Our target was IscX, a bacterial Fe-S assembly protein, and our starting design was a nanobody of 124 residues, seated against the target's helices and the loops beside them.

Here is the target: MTEALYWDASYAVAKRLMTLYPDVDLETVTLRMIYNWVIALPEFQDDPQLANDELLEAIYQEWYEERNPL

And here is the starting nanobody: QVQLQESGGGLVQPGGSLRLSCAASGFRLSLLVMSWVRQAPGEGREWVSGIDVYRDRTDYADSVKGRFTIARDNVKNTLYLLMDSLKSDDTAVYYCAKLSFLGEMSDLSAVTSWGQGTQVTVSS

In silico complex, binder last:
Amino acid sequence: MTEALYWDASYAVAKRLMTLYPDVDLETVTLRMIYNWVIALPEFQDDPQLANDELLEAIYQEWYEERNPL
Amino acid sequence: QVQLQESGGGLVQPGGSLRLSCAASGFRLSLLVMSWVRQAPGEGREWVSGIDVYRDRTDYADSVKGRFTIARDNVKNTLYLLMDSLKSDDTAVYYCAKLSFLGEMSDLSAVTSWGQGTQVTVSS
Repeated sequence: MTEALYWDASYAVAKRLMTLYPDVDLETVTLRMIYNWVIALPEFQDDPQLANDELLEAIYQEWYEERNPL
Repeated sequence: QVQLQESGGGLVQPGGSLRLSCAASGFRLSLLVMSWVRQAPGEGREWVSGIDVYRDRTDYADSVKGRFTIARDNVKNTLYLLMDSLKSDDTAVYYCAKLSFLGEMSDLSAVTSWGQGTQVTVSS
């Protein structure tokens, strides 16, 4: 059963994006790109109008950390 | 906490040059459109220049084209405005501006954070 995704589930969203785009160069990713990718996910069940910079930045940071573990 | 700190302003003679810096913290400059905006005494805020995130797409107000250059350094997370051939009409407080993720570079209503500004004074 695919788990529903919401804006504030930053880690789960980032993991899904990383699965879909495993080779993307994070230096080329913008918040607008993340917004467009998330709202197109079939698992996404939040309101697209509730997105904001802070929520999108949190998703980016989780994605970055998963790709660049210490 | 988003913070923007401008520096590099000062007093300069007409025809002179300055480099403004905007140190950003709490977000990555590469993720968003950034702009420089200025405000002369007794005037409203005037958009000066912007830089789009990918491929360094830049644009300038007509009043500064050919004289000003916007740049960024993603390693230092710092935005720059290189100002050449300065004129008395360039006298203003210069602000670094962070736009929302949907904002267009010249749309001041899309600004989500402002720096405190740095004074540029061009006088003989």

Every structure and binding effect you will meet here was computed, and none was measured. Residues are numbered sequentially along each chain, without an antibody numbering scheme.

The nanobody's F101, in CDR3, lay among target L31, Y35, A51, N52, D53 and L56, while its K98 formed a salt bridge with target D53. In CDR1, binder R28 leaned on target Y60 and Y64, and binder L31 and L32 met the target's own L31, so watch which chain is meant. From CDR2, binder V53 rested on target T30. Each trial edited the working design, meaning the best nanobody up to that point.

## Trial 1: G103->D

We begin in CDR3, where G103->D replaced a glycine that only grazed target R32. Following this edit, the binder was predicted to hold the target less tightly, and the working design stayed put. No reliable pose emerged. An acid near an arginine looked attractive, but the loop may have needed glycine's flexibility or small size.

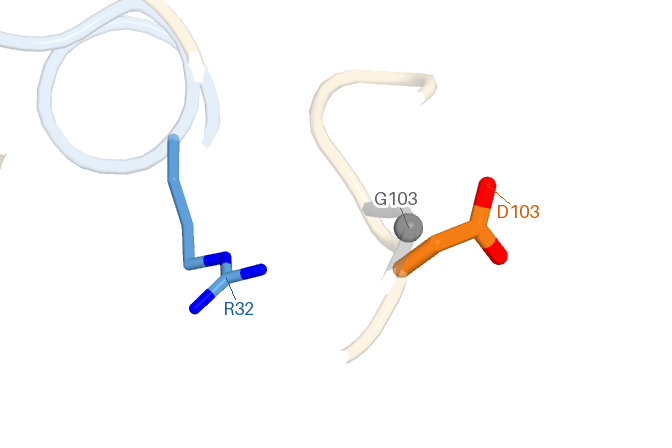
G103->D beside target R32, with the old side chain in gray, the new one in orange and the target in blue. Dashes in these pictures mark polar contacts in a single prediction; the description keeps to bonds found in a majority of the models.

## Trial 2: L31->W

L31->W enlarged a CDR1 leucine that lay against target L31 and Y60 and shared a backbone hydrogen bond with the former. In the model, the variant probably bound about as strongly, and it was not adopted. Tryptophan kept those contacts and reached target E57, while binder R28 gained a salt bridge with target E27. There seemed to be room for a large ring, though the extra contacts brought no clear benefit.

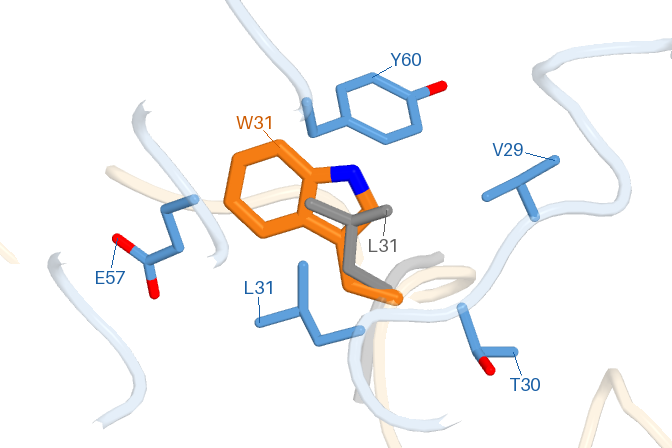
L31->W with target L31, E57 and Y60.

## Trial 3: R28->V and L31->F

Next came a pair in CDR1. R28->V removed the arginine lying on target Y60 and Y64, and L31->F changed the leucine against target L31 and Y60. The verdict on this variant: drop it, as it was predicted to bind worse. It could not be placed with confidence. Valine may have been too short to cover the tyrosines, but the two edits could not be separated.

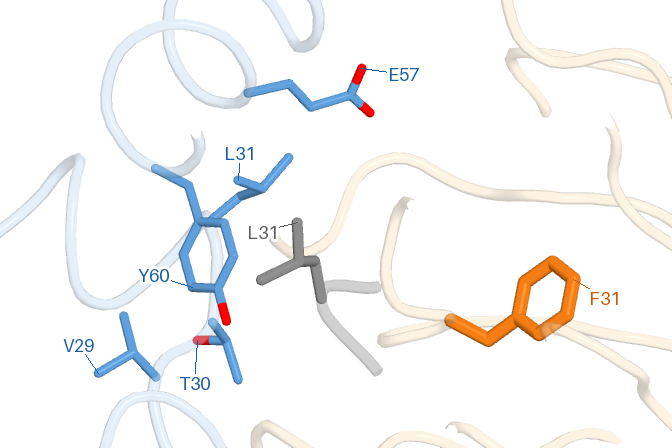
L31->F near target L31, E57 and Y60, with the variant laid onto the earlier design's pose.

## Trial 4: Y54->K

Over in CDR2, Y54->K replaced a tyrosine that brushed target T28. Carrying this edit, the binder was expected to attach less firmly, so tyrosine stayed. There was no trustworthy pose to explain why, though a flexible, charged lysine may have been a poor substitute for a ring at the rim of the interface.

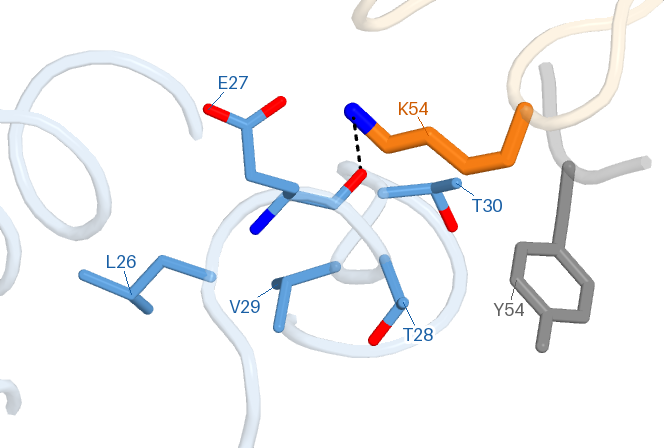
Y54->K with the target stretch from L26 to T30.

## Trial 5: F27->I and L31->F

Back in CDR1, F27->I changed a residue in faint contact with target E57, and L31->F again altered the leucine against target L31 and Y60. Of the two, the working design and this variant, the better predicted binder was the working design. The variant's placement was uncertain. Both losing pairs shared L31->F, which made it a suspect, but it had not been tested alone.

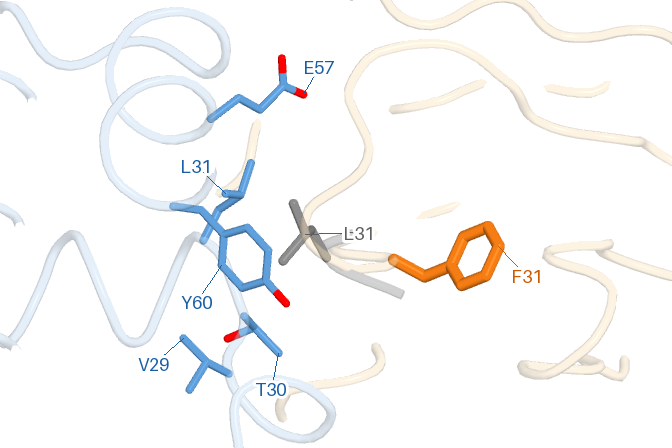
L31->F with target V29, T30, L31, E57 and Y60.

## Trial 6: L32->Y

L32->Y replaced the neighboring CDR1 leucine, which touched target L31. After this edit, the binder was predicted to hold on about as tightly as before, and leucine remained. Tyrosine preserved the old contact, reached target D53 and E57, and hydrogen-bonded to E57. Perhaps that bond only repaid the cost of taking water away from the polar groups.

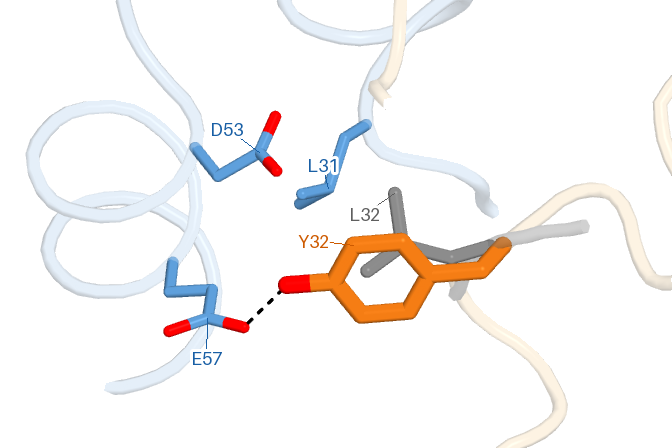
L32->Y with target L31, D53 and E57.

## Trial 7: V53->P

V53->P put proline in CDR2, where valine had rested on target T30. By the prediction, this variant probably bound more strongly, and it became the working design. Proline rested on the same threonine, so the contacts did not explain the gain. Because its ring restricts the backbone, it may have held the loop in a shape suited to binding.

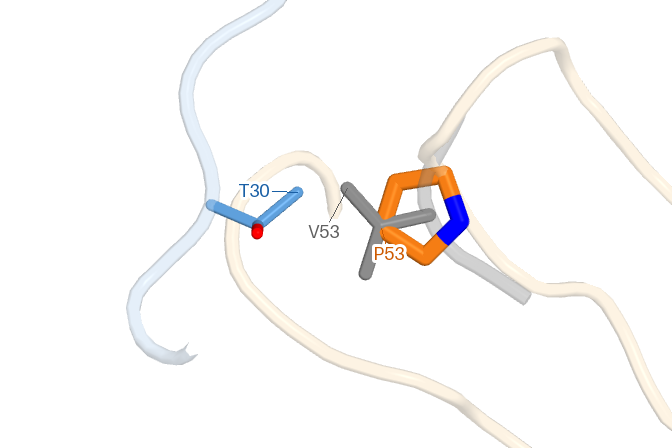
V53->P beside target T30.

## Trial 8: L31->Y and E104->D

L31->Y changed the CDR1 leucine against target L31 and Y60, while E104->D shortened a CDR3 glutamate that formed a salt bridge with target R32. This variant was one to drop, with weaker computed binding. Tyrosine kept the old contacts and added target T30 and E57, but aspartate found no lasting partner.

Elsewhere, binder K98 lost its salt bridge with target D53 and binder G103 its backbone hydrogen bond to target R32, although binder S100 gained a hydrogen bond to target D53. Plausibly the shorter acid fell short of the arginine and unsettled CDR3, though the tyrosine could have shared the blame.

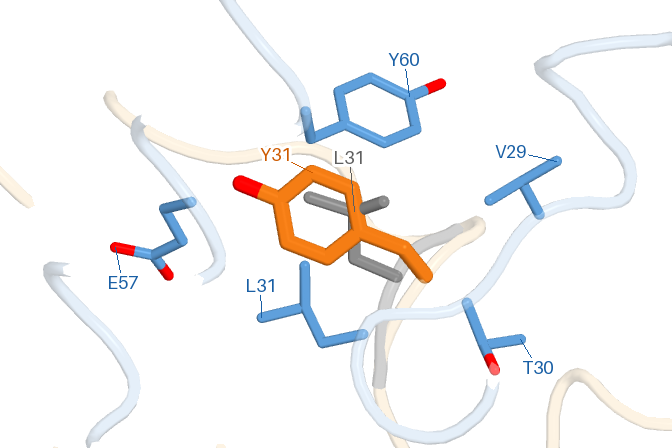
L31->Y with target T30, L31, E57 and Y60.

## Trial 9: L31->D

L31->D put an acid in place of that same leucine, against target L31 and Y60. Carrying it, the binder was predicted to attach far less firmly, and the edit was discarded. No dependable pose was found. A short, charged side chain was probably costly to bury against a leucine and an aromatic ring, and nearby target E57 may have repelled it.

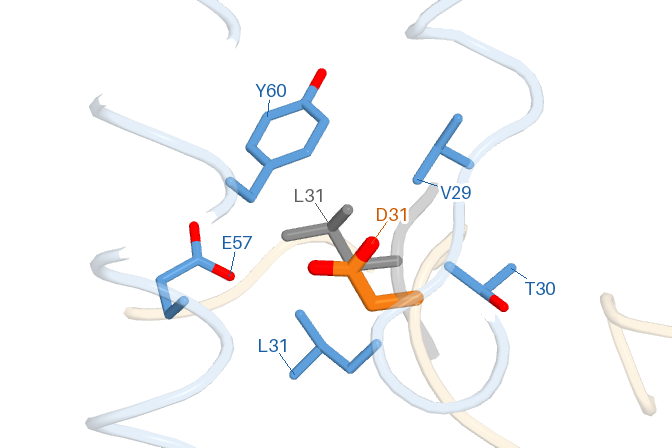
L31->D near target L31, E57 and Y60.

## Trial 10: S100->N and F101->Y

In CDR3, S100->N changed a serine that skimmed target D53, and F101->Y added a hydroxyl to the ring nestled among target L31, Y35, L56 and their neighbors. Between the working design and this variant, neither was the better predicted binder, so neither edit was kept. Asparagine still only skimmed target D53. Tyrosine no longer pressed against that residue but kept the other contacts, including backbone hydrogen bonds to target R32 and D53. The site apparently tolerated the hydroxyl without rewarding it.

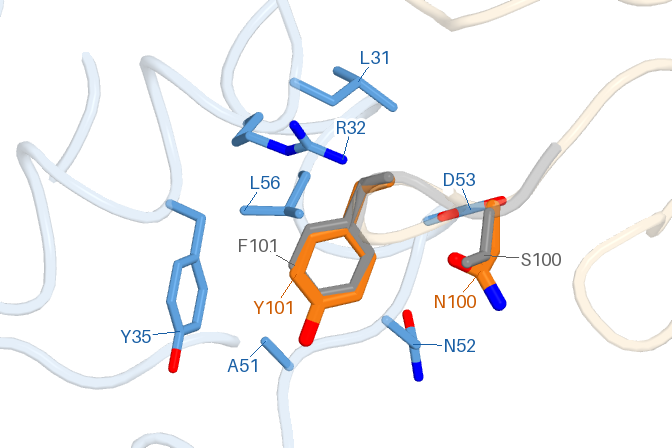
F101->Y and S100->N with target L31, R32, Y35, D53 and L56.

## Trial 11: L31->W and F101->W

L31->W returned at the leucine facing target L31 and Y60, now with F101->W at the ring among target L31, Y35 and L56. Following these edits, the binder was predicted to grip more tightly, and both joined P53 in the working design.

Binder W31 added target E57 to the old contacts, and binder W101 now also lay against target R32. Meanwhile, binder L32 eased away from target L31, and binder K98 lost its salt bridge. The larger rings probably covered the hydrophobic surface more fully. L31->W alone had been neutral before the proline arrived, which hinted at F101->W or the combination, but F101->W was not tried by itself.

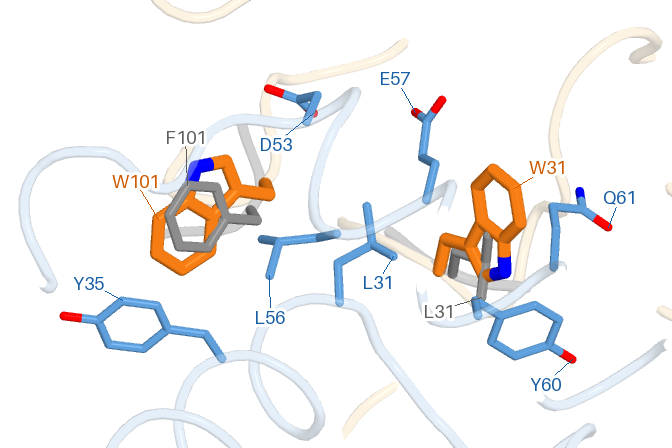
F101->W and L31->W with target L31, Y35, D53, L56, E57 and Y60.

## Trial 12: L32->Q

L32->Q replaced a CDR1 leucine that by now made only light contact with target L31 and D53. According to the model, this variant probably bound far less strongly, and it was set aside. It had no convincing pose, and such light contacts hardly explained so large a loss. Since tyrosine had been tolerated, the position may have needed a hydrophobic or aromatic group to support the surrounding loops.

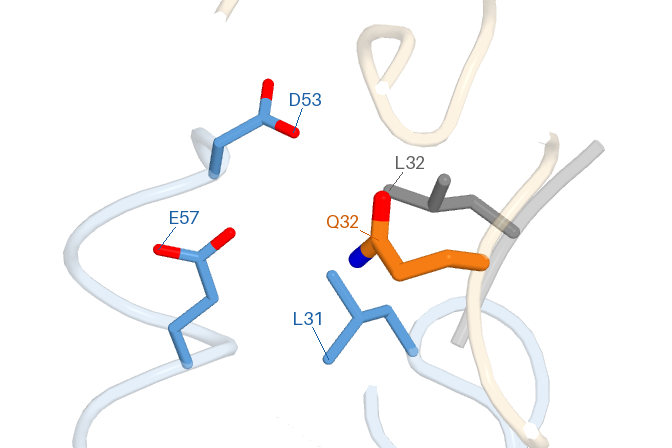
L32->Q with target L31, D53 and E57.

## Trial 13: R28->P

R28->P removed the CDR1 arginine that paired with target E27 and lay along target Y60 and Y64. The call on this variant: drop it, with far worse binding predicted. Its position on the target was unresolved. Proline offered neither charge nor reach, and its constrained backbone, lacking an amide hydrogen, may have distorted CDR1.

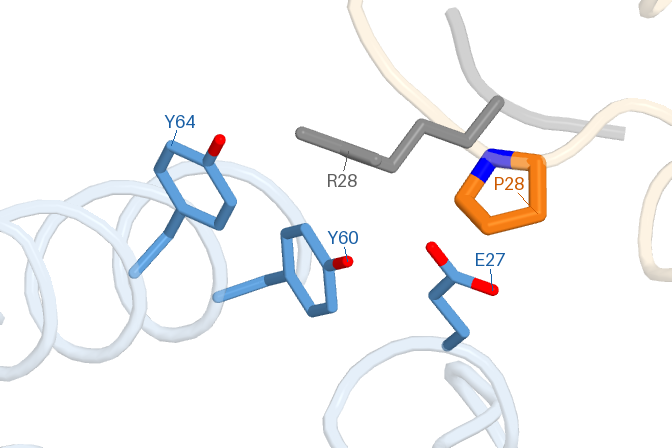
R28->P with target E27, Y60 and Y64.

## Trial 14: W31->Q

W31->Q exchanged the CDR1 tryptophan covering target L31, E57 and Y60 for a polar amide. Carrying glutamine, the binder was expected to attach less firmly, so tryptophan stayed. Glutamine retained the backbone hydrogen bond and the contacts with target L31 and Y60 but lost E57, and binder W101 slipped from target N52. Binder S30 gained a hydrogen bond to target E27, and binder Y54 met target T30. Those additions apparently could not replace a broad nonpolar surface.

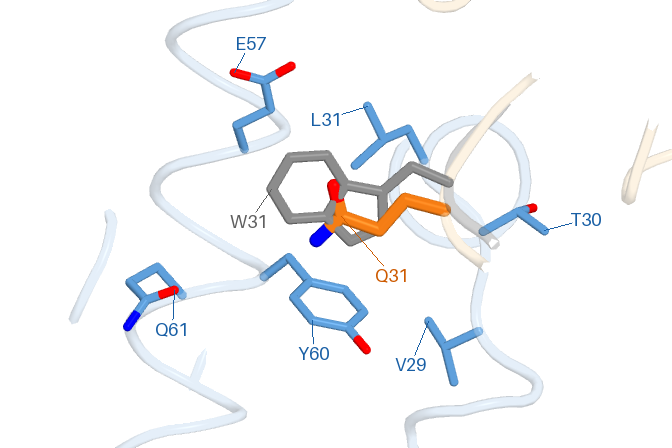
W31->Q with target L31, E57, Y60 and Q61.

## Trial 15: R28->N and S30->M

R28->N changed the arginine touching target E27, Y60 and Y64, and S30->M lengthened a CDR1 serine that grazed target E27, V29 and T30. Of the working design and this variant, neither came out ahead in predicted binding, and the working design stood.

Asparagine traded the arginine's contacts for a hydrogen bond to target Y60, and methionine settled on target T28. Binder Y54 met target T30 and R32, while binder R55 came close to the like-charged target R32. Gains and losses may have cancelled. Arginine was replaceable in this pairing, suggesting that proline's trouble had lain partly in the backbone.

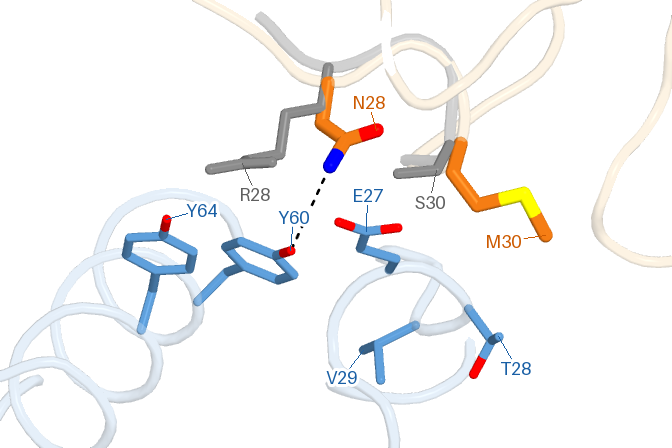
R28->N and S30->M with target E27, T28, V29, Y60 and Y64.

## Trial 16: L102->D

L102->D placed an acid in CDR3, where leucine had made a backbone hydrogen bond to target R32. Following this edit, the binder was predicted to bind more tightly, and it became the working design. Aspartate kept that bond, while binder W101 and G103 lost their backbone bonds to the same arginine, so the contacts did not account for the gain. A negative charge near target R32 may have helped even without a salt bridge, or aspartate may have suited an exposed spot better.

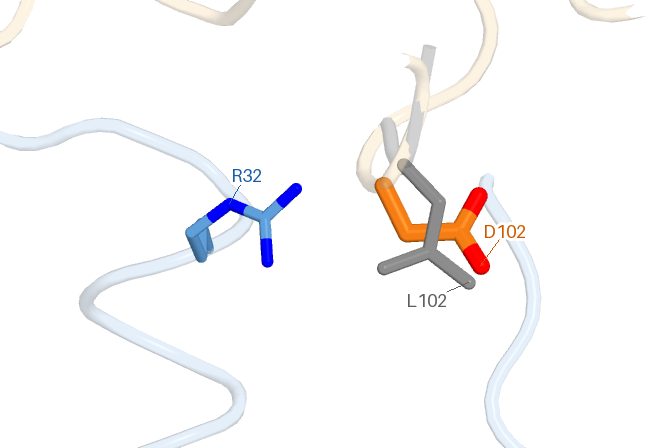
L102->D beside target R32.

## What the target asked of a binder

The best design overall carried L31->W, V53->P, F101->W and L102->D: QVQLQESGGGLVQPGGSLRLSCAASGFRLSWLVMSWVRQAPGEGREWVSGIDPYRDRTDYADSVKGRFTIARDNVKNTLYLLMDSLKSDDTAVYYCAKLSWDGEMSDLSAVTSWGQGTQVTVSS

It was predicted to bind far better than the starting design, although confidence in its modelled interface was only moderate.

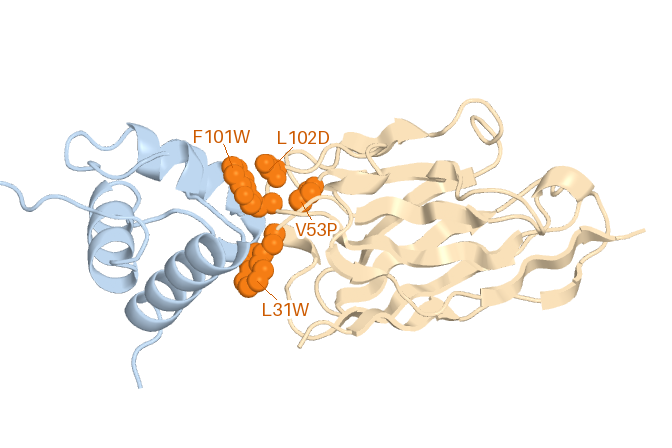
The whole final complex, with the target in pale blue, the binder in pale orange and side chains that differ from the start as orange spheres.

So what should you take away? The predictions favored large aromatic side chains around target L31, with binder W31 extending toward target E57 and Y60, and binder W101 toward target Y35 and L56. Backbone hydrogen bonds tied them to target L31 and D53, respectively. The predictions also favored proline at binder position 53 against target T30, and the acids D102 and E104 near target R32, with the longer glutamate making the salt bridge.

In support, they favored leucine or tyrosine at binder position 32, glycine at 103 and tyrosine at 54, which ended up against target M33. Binder R28 linked target E27 and Y60, though asparagine served about as well when paired with S30->M.

They argued against aspartate or glutamine at binder position 31, glutamine at 32, proline at 28, lysine at 54 and aspartate at 103. Placement mattered as much as chemistry, since the same acid that improved predicted binding at position 102 weakened it one residue along.